Biochemist: This site on the DUF4926 domain-containing protein from a Phycisphaerales bacterium mixes acidic side chains with nonpolar patches on strands and loops. How does a nanobody cover the greasy parts without stranding the charges away from water?

Target: MLKEHDVVTAIVNVPAEGLLAGDVGAVVHCYPEGDVYEVDFLDEQGRHKCVATLTGQQVMRLNLVSLSA

Starting nanobody: QVQLVESGGGLVQAGGSLRLSCAASGFTSDVWRMEWYRQAPGKEREGVARIESIGHGTRYADSVKGRFTISRDNAKNTVYLQMNSLKPEDTAVYYCNVPYPGGGYTIEHYWGQGTQVTVSA

Modelled complex:
């Protein structure tokens, strides 16, 4: 299960949202009804791209602490 | 119970304006995205416009850019579609749509009943 403020990457393309696998976003809402989230995606320049309604199967949490070491 | 209620449709002459409303109720969480679709007789339903609750993100079909404006009132959970410079080609039933969890690991699209817009030449 993901939490608000988790940084995630899309792991599949989501054409309806214009998202490609590898796009990075942050979880902004976790629905109590299931494994569904609102994810705020950024473009490569860090500007707002879209907020998408996605399942936990469409994204993966990134561990940014390990990357910064 | 989830309910989406569209209003504001009607008959208007070409070049005229209409403002559609869609009030959302019965959702247990905030509504994060609201969308307008339309369907003309004999045609497939097509996306018209959408608005996000953050980032003020809006998107429009190419056929309506510059003529239609989507907006929302977050306090009322209501989305609006201001339609200016209407053309006969805009004649359709206009539907409000909200993507929302359907239970488990599914996303469903909740639809309103639709409101008829008719643009006479």
């Amino acid at each position: 299960m993901l939490k608000e403020h988790d940084v995630v990457t899309a792991i599949v393309n989501v054409p309806a949202e214009g998202l490609l696998a590898g796009d990075v976003g942050a979880v902004v809402h976790c629905y109590p009804e299931g494994d569904v989230y609102e994810v705020d995606f950024l473009d490569e320049q860090g500007r707002h791209k879209c907020v998408a309604t996605l399942t936990g199967q469409q994204v993966m949490r990134l561990n940014l602490v390990s990357l910064s070491a | 119970q989830v309910q989406l209620v569209e209003s504001g449709g009607g008959l208007v002459q070409a070049g005229g304006s209409l403002r559609l409303s869609c009030a959302a109720s019965g959702f247990t969480s905030d509504v994060w995205r609201m969308e307008w679709y339309r369907q003309a007789p004999g045609k497939e339903r097509e996306g018209v416009a959408r608005i996000e609750s953050i980032g003020h993100g809006t998107r429009y079909a190419d056929s309506v850019k510059g003529r239609f404006t989507i907006s929302r009132d977050n306090a009322k959970n209501t989305v609006y579609l201001q339609m200016n410079s209407l053309k006969p080609e805009d004649t359709a039933v206009y539907y409000c749509n909200v993507p929302y969890p359907g239970g488990g690991y599914t996303i469903e699209h909740y639809w309103g009943q639709g409101t008829q817009v008719t643009v006479s030449a």

Structural biologist: Every structure and binding outcome here is computed, not measured. Numbering runs sequentially along each chain, without an antibody scheme. Changes are in the binder, and the partners they touch are in the target. Each variant builds on the incumbent, the best design so far.

Biochemist: Take P101V/G104D in CDR3. P101 rests on target Y31 and V36, and G104 makes a backbone hydrogen bond with D35. Would the pair be worth keeping?

Structural biologist: No, predicted binding declines. No reliable pose emerges. Losing proline's rigidity or putting an acid near target D35 could each be responsible.

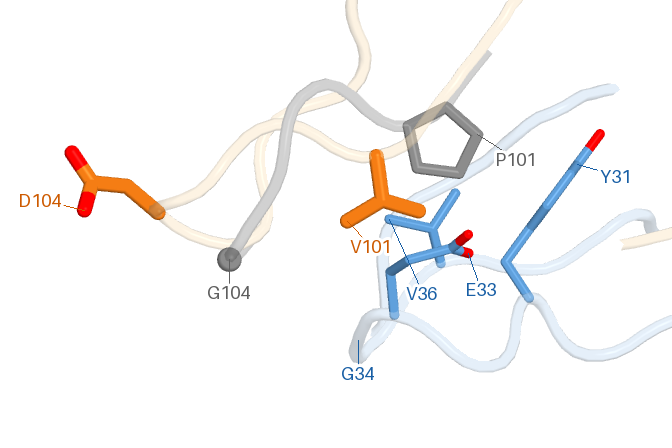
P101V/G104D near target Y31, E33, G34 and V36, with old side chains gray, new ones orange and target residues blue. Dashes in these pictures mark polar contacts in a single prediction; a bond that most other predictions lack is treated as absent in the text.

Biochemist: CDR1's S29 lies against target Y31. After S29T, does the binder hold more or less avidly?

Structural biologist: Apparently neither; predicted binding looks unchanged. The pose is too uncertain to place the added methyl group.

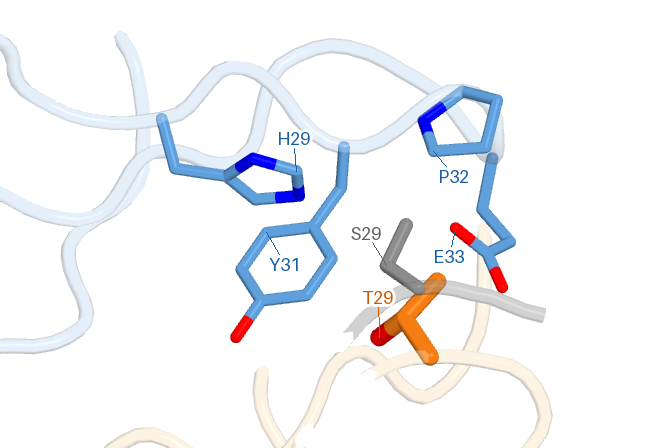
S29T near target H29, Y31, P32 and E33.

Biochemist: I54 in CDR2 touches target V28 and V51. Which way does I54L move binding?

Structural biologist: Neither way, in the prediction. Leucine finds no consistent partner, suggesting that the isoleucine contact contributes little.

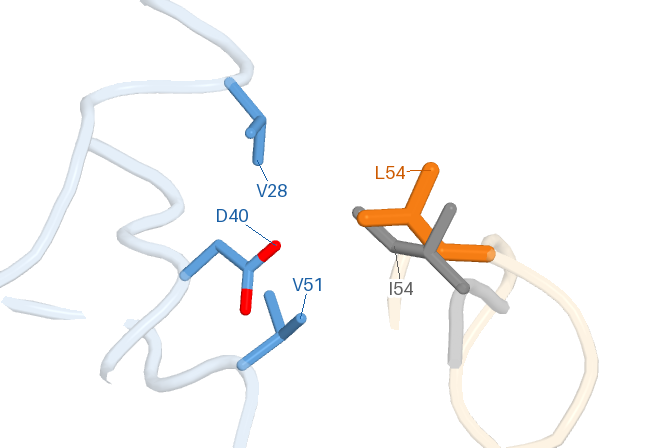
I54L near target V28, D40 and V51.

Biochemist: In CDR3, Y100 meets target Y31 and hydrogen-bonds to E33, while P101 touches Y31 and V36. Does Y100M/P101V make a better binder?

Structural biologist: No, a worse one is predicted, with no dependable pose. Both rings give way to more flexible residues, which may loosen the loop.

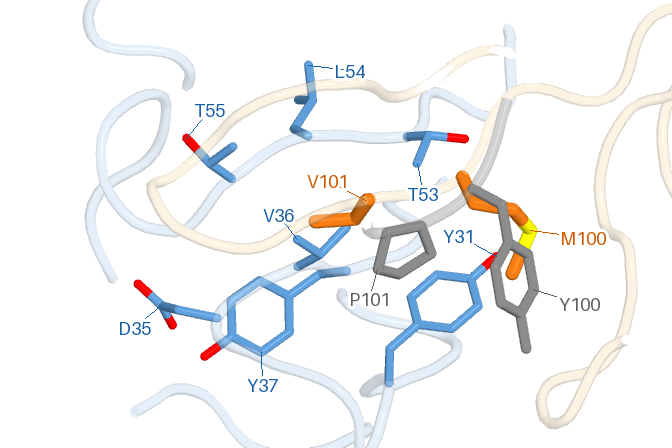
Y100M/P101V overlaid on the incumbent's pose, near target Y31, D35 and V36.

Biochemist: CDR1's T28 hydrogen-bonds to target E33. Does T28H reduce affinity?

Structural biologist: No, computed affinity stays about as it is. Histidine leans against E33, as does binder Y100, perhaps offsetting the lost bond.

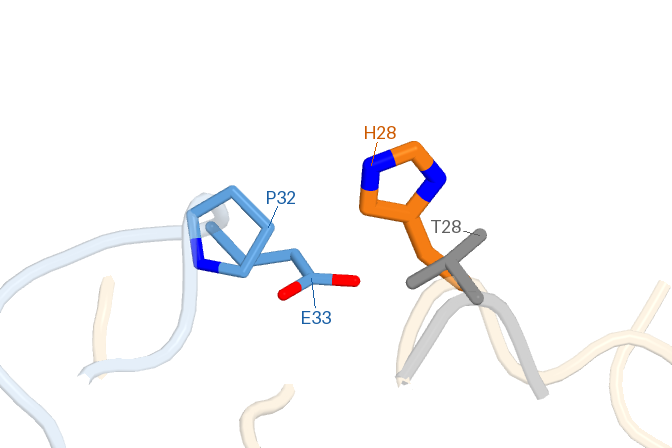
T28H near target P32 and E33.

Biochemist: Next is E52M/Y100F. CDR2's E52 touches target V51 and hydrogen-bonds to its backbone and to H48. Y100 has its Y31 contact and E33 bond. Is this worth adopting?

Structural biologist: Yes, predicted binding improves greatly, and this becomes the incumbent. M52 lies against V51, and F100 against Y31 and E33. Binder S29 now touches P32 and hydrogen-bonds to E33 through both side chain and backbone. Removing an acid beside a valine and leaving E33 to the serine could both help, but this variant cannot divide the credit.

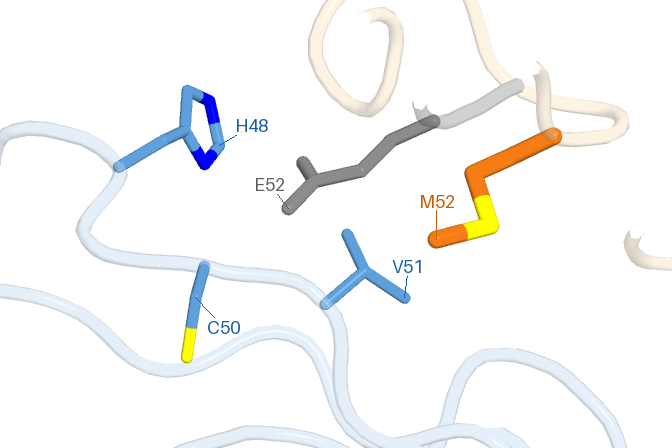
E52M near target H48, C50 and V51.

Biochemist: F100 sits against target Y31 and E33. After F100L, is binding more or less avid?

Structural biologist: Far less avid, the prediction says. Leucine reaches only Y31, and binder S29 loses its backbone bond to E33. A broad, flat ring probably fills this space better than a branched chain.

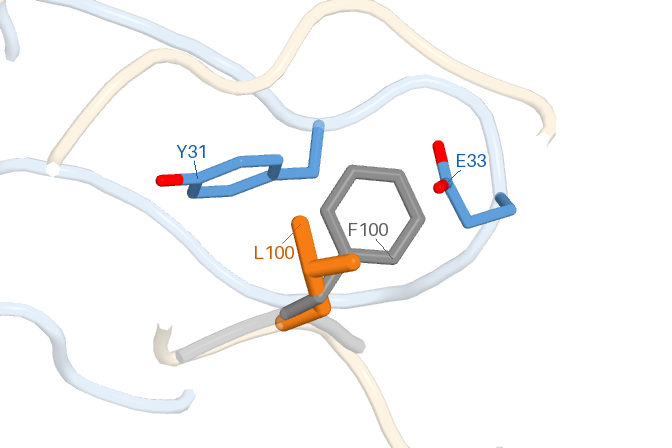
F100L near target Y31 and E33.

Biochemist: G104 bonds to target D35 backbone to backbone, and Y105 touches D35 and Q57. What direction does binding take with G104Y/Y105N?

Structural biologist: Upward: modelled binding improves, making this the incumbent. Y104 covers G34 and D35. N105 hydrogen-bonds to D35, pairs backbones with G34, and touches T55 and Q57. Binder W32 gains Y31, though S29 loses its backbone bond to E33. The pair seems to fit this polar loop better, with neither change isolated.

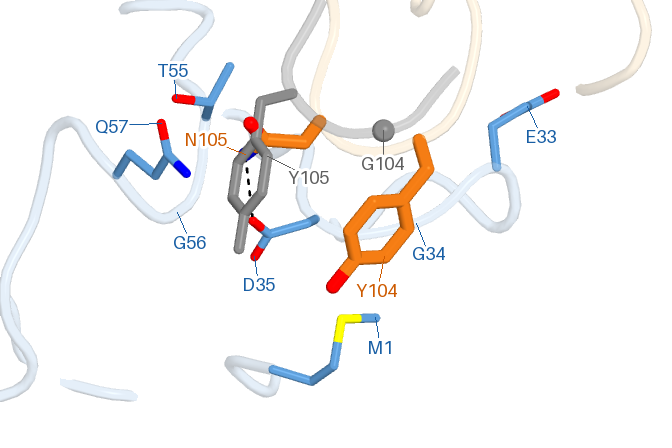
G104Y/Y105N near target G34, D35, T55 and Q57.

Biochemist: F100 still contacts target Y31 and E33. Does the reversion F100Y make a better binder?

Structural biologist: No, a worse one in the model. Tyrosine keeps only Y31. Binder S29 loses its bond to E33, and binder R33 loses a salt bridge to E38 and a hydrogen bond to T53. This isolates the hydroxyl, which apparently disturbs the fit, so phenylalanine probably contributes to the earlier gain.

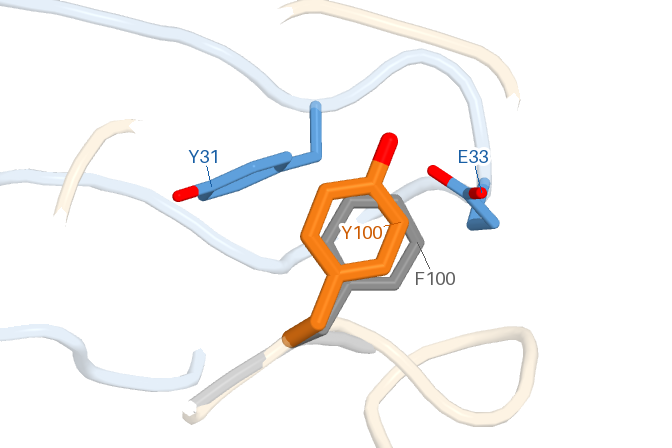
F100Y near target Y31 and E33.

Biochemist: S29 touches target P32 and bonds to E33; Y104 covers G34 and D35. Does S29G/Y104G reduce affinity?

Structural biologist: No, predicted affinity is about the same. Both glycines only graze their partners. Binder P99 gains contact with T53, but the links from binder T28 to E33, R50 to E17 and N105 to the G34 backbone disappear. The contacts don't explain why this costs so little.

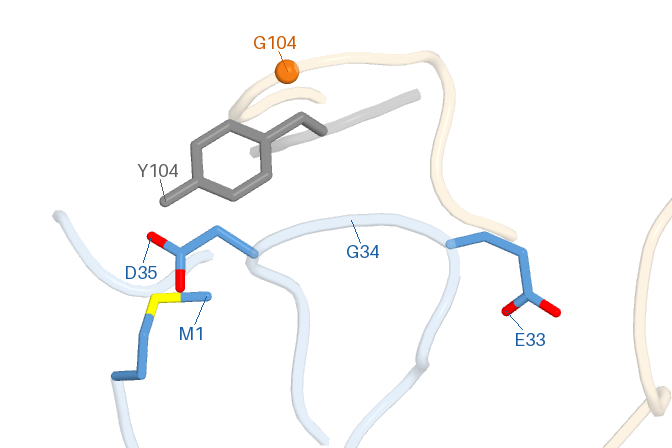
Y104G near target E33, G34 and D35.

Biochemist: In CDR3, P99 skims target Y31 and T53, while I107 nestles against V36, T53, L54 and T55. Would P99H/I107V be worth keeping?

Structural biologist: No, predicted binding declines sharply, and no trustworthy pose remains. Valine may underfill that patch, or histidine may reshape the loop.

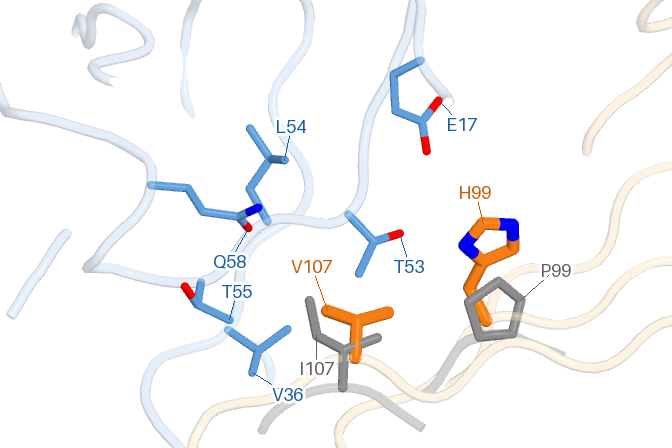
P99H/I107V near target V36, T53, L54 and T55.

Biochemist: Now S29G alone, replacing the serine that meets target P32 and E33. More or less avid?

Structural biologist: Less avid, the model suggests. Glycine holds no lasting contact, and binder N105 trades D35 for hydrogen bonds to T55 and Q57. The serine seems useful here, though only in context, since its removal alongside Y104G is tolerated.

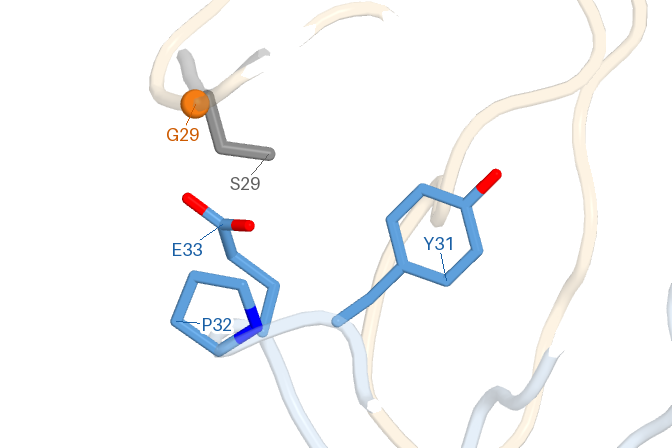
S29G near target Y31, P32 and E33.

Biochemist: CDR2's R50 forms a salt bridge with target E17, and Y104 lies over G34 and D35. Which way does R50L/Y104K move binding?

Structural biologist: There is no clear predicted shift. L50 has no stable partner, while K104 pairs backbones with D35. Binder R33 loses its links to E17 and T53, and N105 its bond to G34. Binder T28 and S29 gain contacts with E33, and R59 with H48, so gains may balance losses.

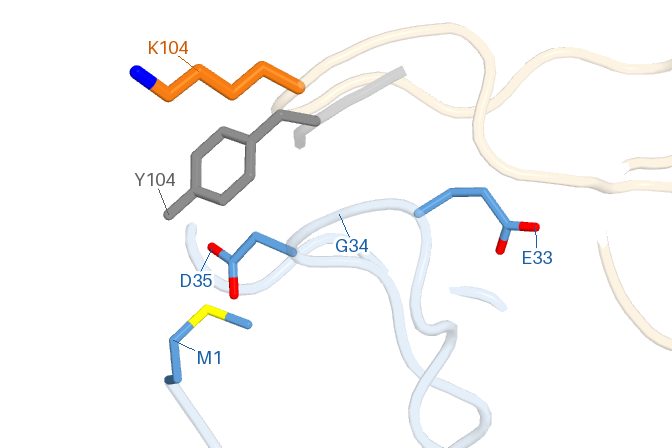
Y104K near target E33, G34 and D35.

Biochemist: P101 touches target Y31, E33 and V36. N105 bonds to G34 and D35 beside T55 and Q57. Does P101L/N105T make a better binder?

Structural biologist: No, a far worse one is predicted, without a credible pose. Leucine may relax the loop, and the shorter threonine may miss asparagine's bond to D35.

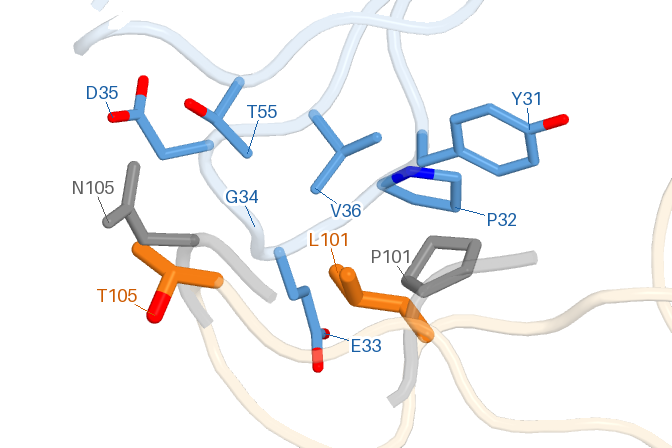
P101L/N105T near target Y31, G34, D35, V36 and T55.

Biochemist: P99 brushes target Y31 and T53, and P101 meets Y31, E33 and V36. Does P99R/P101R reduce affinity?

Structural biologist: Yes, computed affinity falls steeply, and the pose is unresolved. Positive charge might seem suited to an acidic target, but long arginines probably cannot replace compact prolines against these largely uncharged partners.

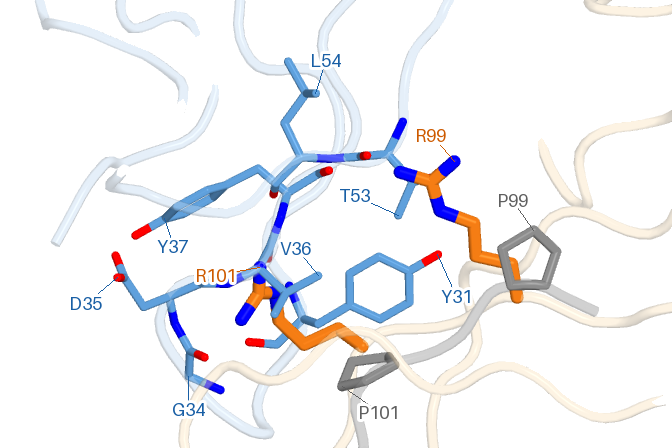
P99R/P101R overlaid on the incumbent's pose, near target Y31, V36 and T53.

Biochemist: R50 has its salt bridge to target E17. Would R50K be worth adopting?

Structural biologist: Yes, predicted binding improves, and it becomes the incumbent. Lysine keeps the bridge. Binder R33 gains contact with V51, H56 reaches V28, and R59 hydrogen-bonds to H48. The smaller charged group may let its neighbors settle closer.

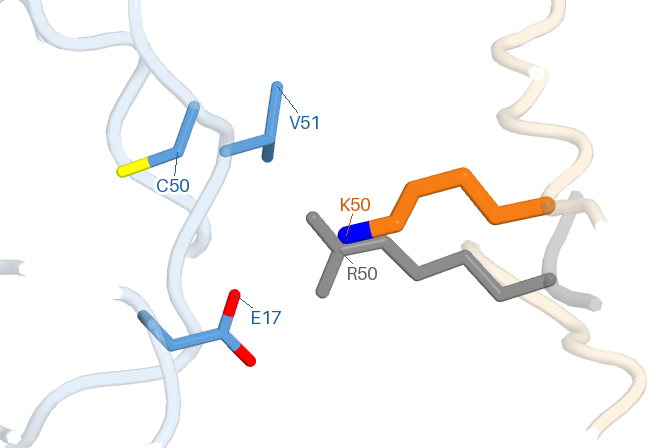
R50K near target E17, C50 and V51.

Biochemist: P99 now rests on target T53, and I107 against V36 and T53 through T55. After P99I/I107Y, is binding more or less avid?

Structural biologist: Far less avid, by prediction, with no convincing pose. Tyrosine could crowd the patch, or losing proline could alter the loop.

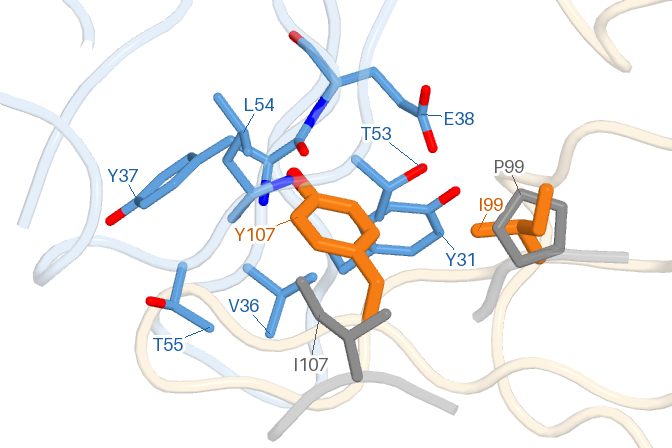
P99I/I107Y overlaid on the incumbent's pose, near target V36, T53, L54 and T55.

Biochemist: P101 contacts target Y31, E33 and V36, and Y104 covers G34 and D35. What direction does P101L/Y104H take?

Structural biologist: Steeply downward in modelled binding. L101 keeps E33 and V36 but loses Y31, and H104 finds no regular partner. Binder T28 and F100 lose E33, and N105 loses its G34 bond. Since other variants tolerate replacing Y104, the proline is the likelier cause, though it is not isolated.

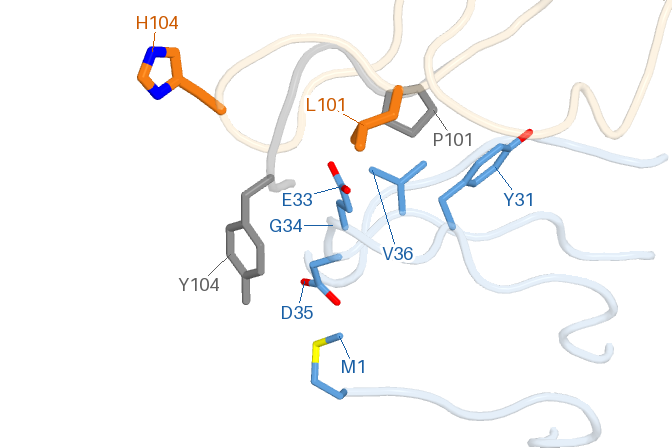
P101L/Y104H near target Y31, E33, G34, D35 and V36.

Biochemist: S29 touches target P32 and bonds to E33; I107 sits against V36 and T53 through T55. Does S29I/I107N make a better binder?

Structural biologist: No, a far worse one is predicted, and its pose is uncertain. Isoleucine has no hydroxyl for E33, and asparagine brings an amide to a patch that previously meets hydrocarbon. Either could hurt.

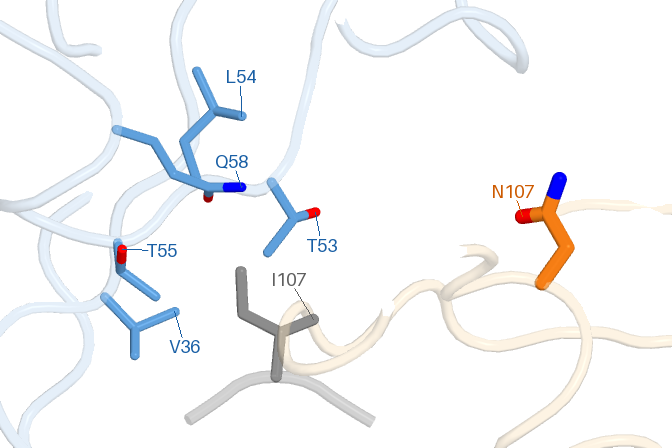
I107N overlaid on the incumbent's pose, near target V36, T53, L54 and T55.

Biochemist: So the best design overall carries R50K/E52M/Y100F/G104Y/Y105N: QVQLVESGGGLVQAGGSLRLSCAASGFTSDVWRMEWYRQAPGKEREGVAKIMSIGHGTRYADSVKGRFTISRDNAKNTVYLQMNSLKPEDTAVYYCNVPFPGGYNTIEHYWGQGTQVTVSA

Structural biologist: Yes. It is predicted to bind far better than the start, with moderate confidence in the modelled interface.

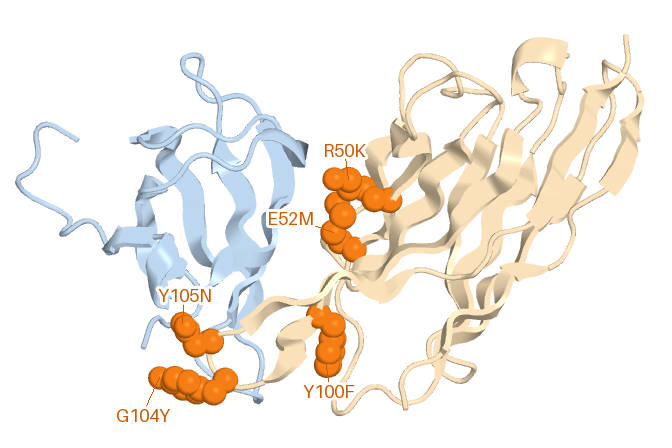
The final complex, with the target pale blue, the binder pale orange and side chains that differ from the start as orange spheres.

Biochemist: What does this target want from a binder?

Structural biologist: The predictions favor nonpolar contacts bordered by polar partners for the acids. Binder position 100 does best with phenylalanine against target Y31 and E33, ahead of leucine or tyrosine. Position 50 favors lysine over arginine opposite E17, and serine at 29 supplies a hydrogen bond to E33. Asparagine at 105 suits the G34 and D35 loop, though it arrives with Y104, and position 104 looks more flexible in its demands. M52 also arrives in a pair and has no clear contact in the final model.

Binder W32 spans target V28, H29, Y31, E38 and V51, and binder R33 bridges to E38, but neither is varied. Nor is binder E35, which sits close to the like charge of target E17.

The predictions also favor keeping the CDR3 prolines at 99 and 101, and isoleucine at 107 against target V36 and T53 through T55. Every variant altering one of these fares worse, although always with a second change present. Avoid trading those compact, nonpolar residues for bulk or charge simply because the target is acidic.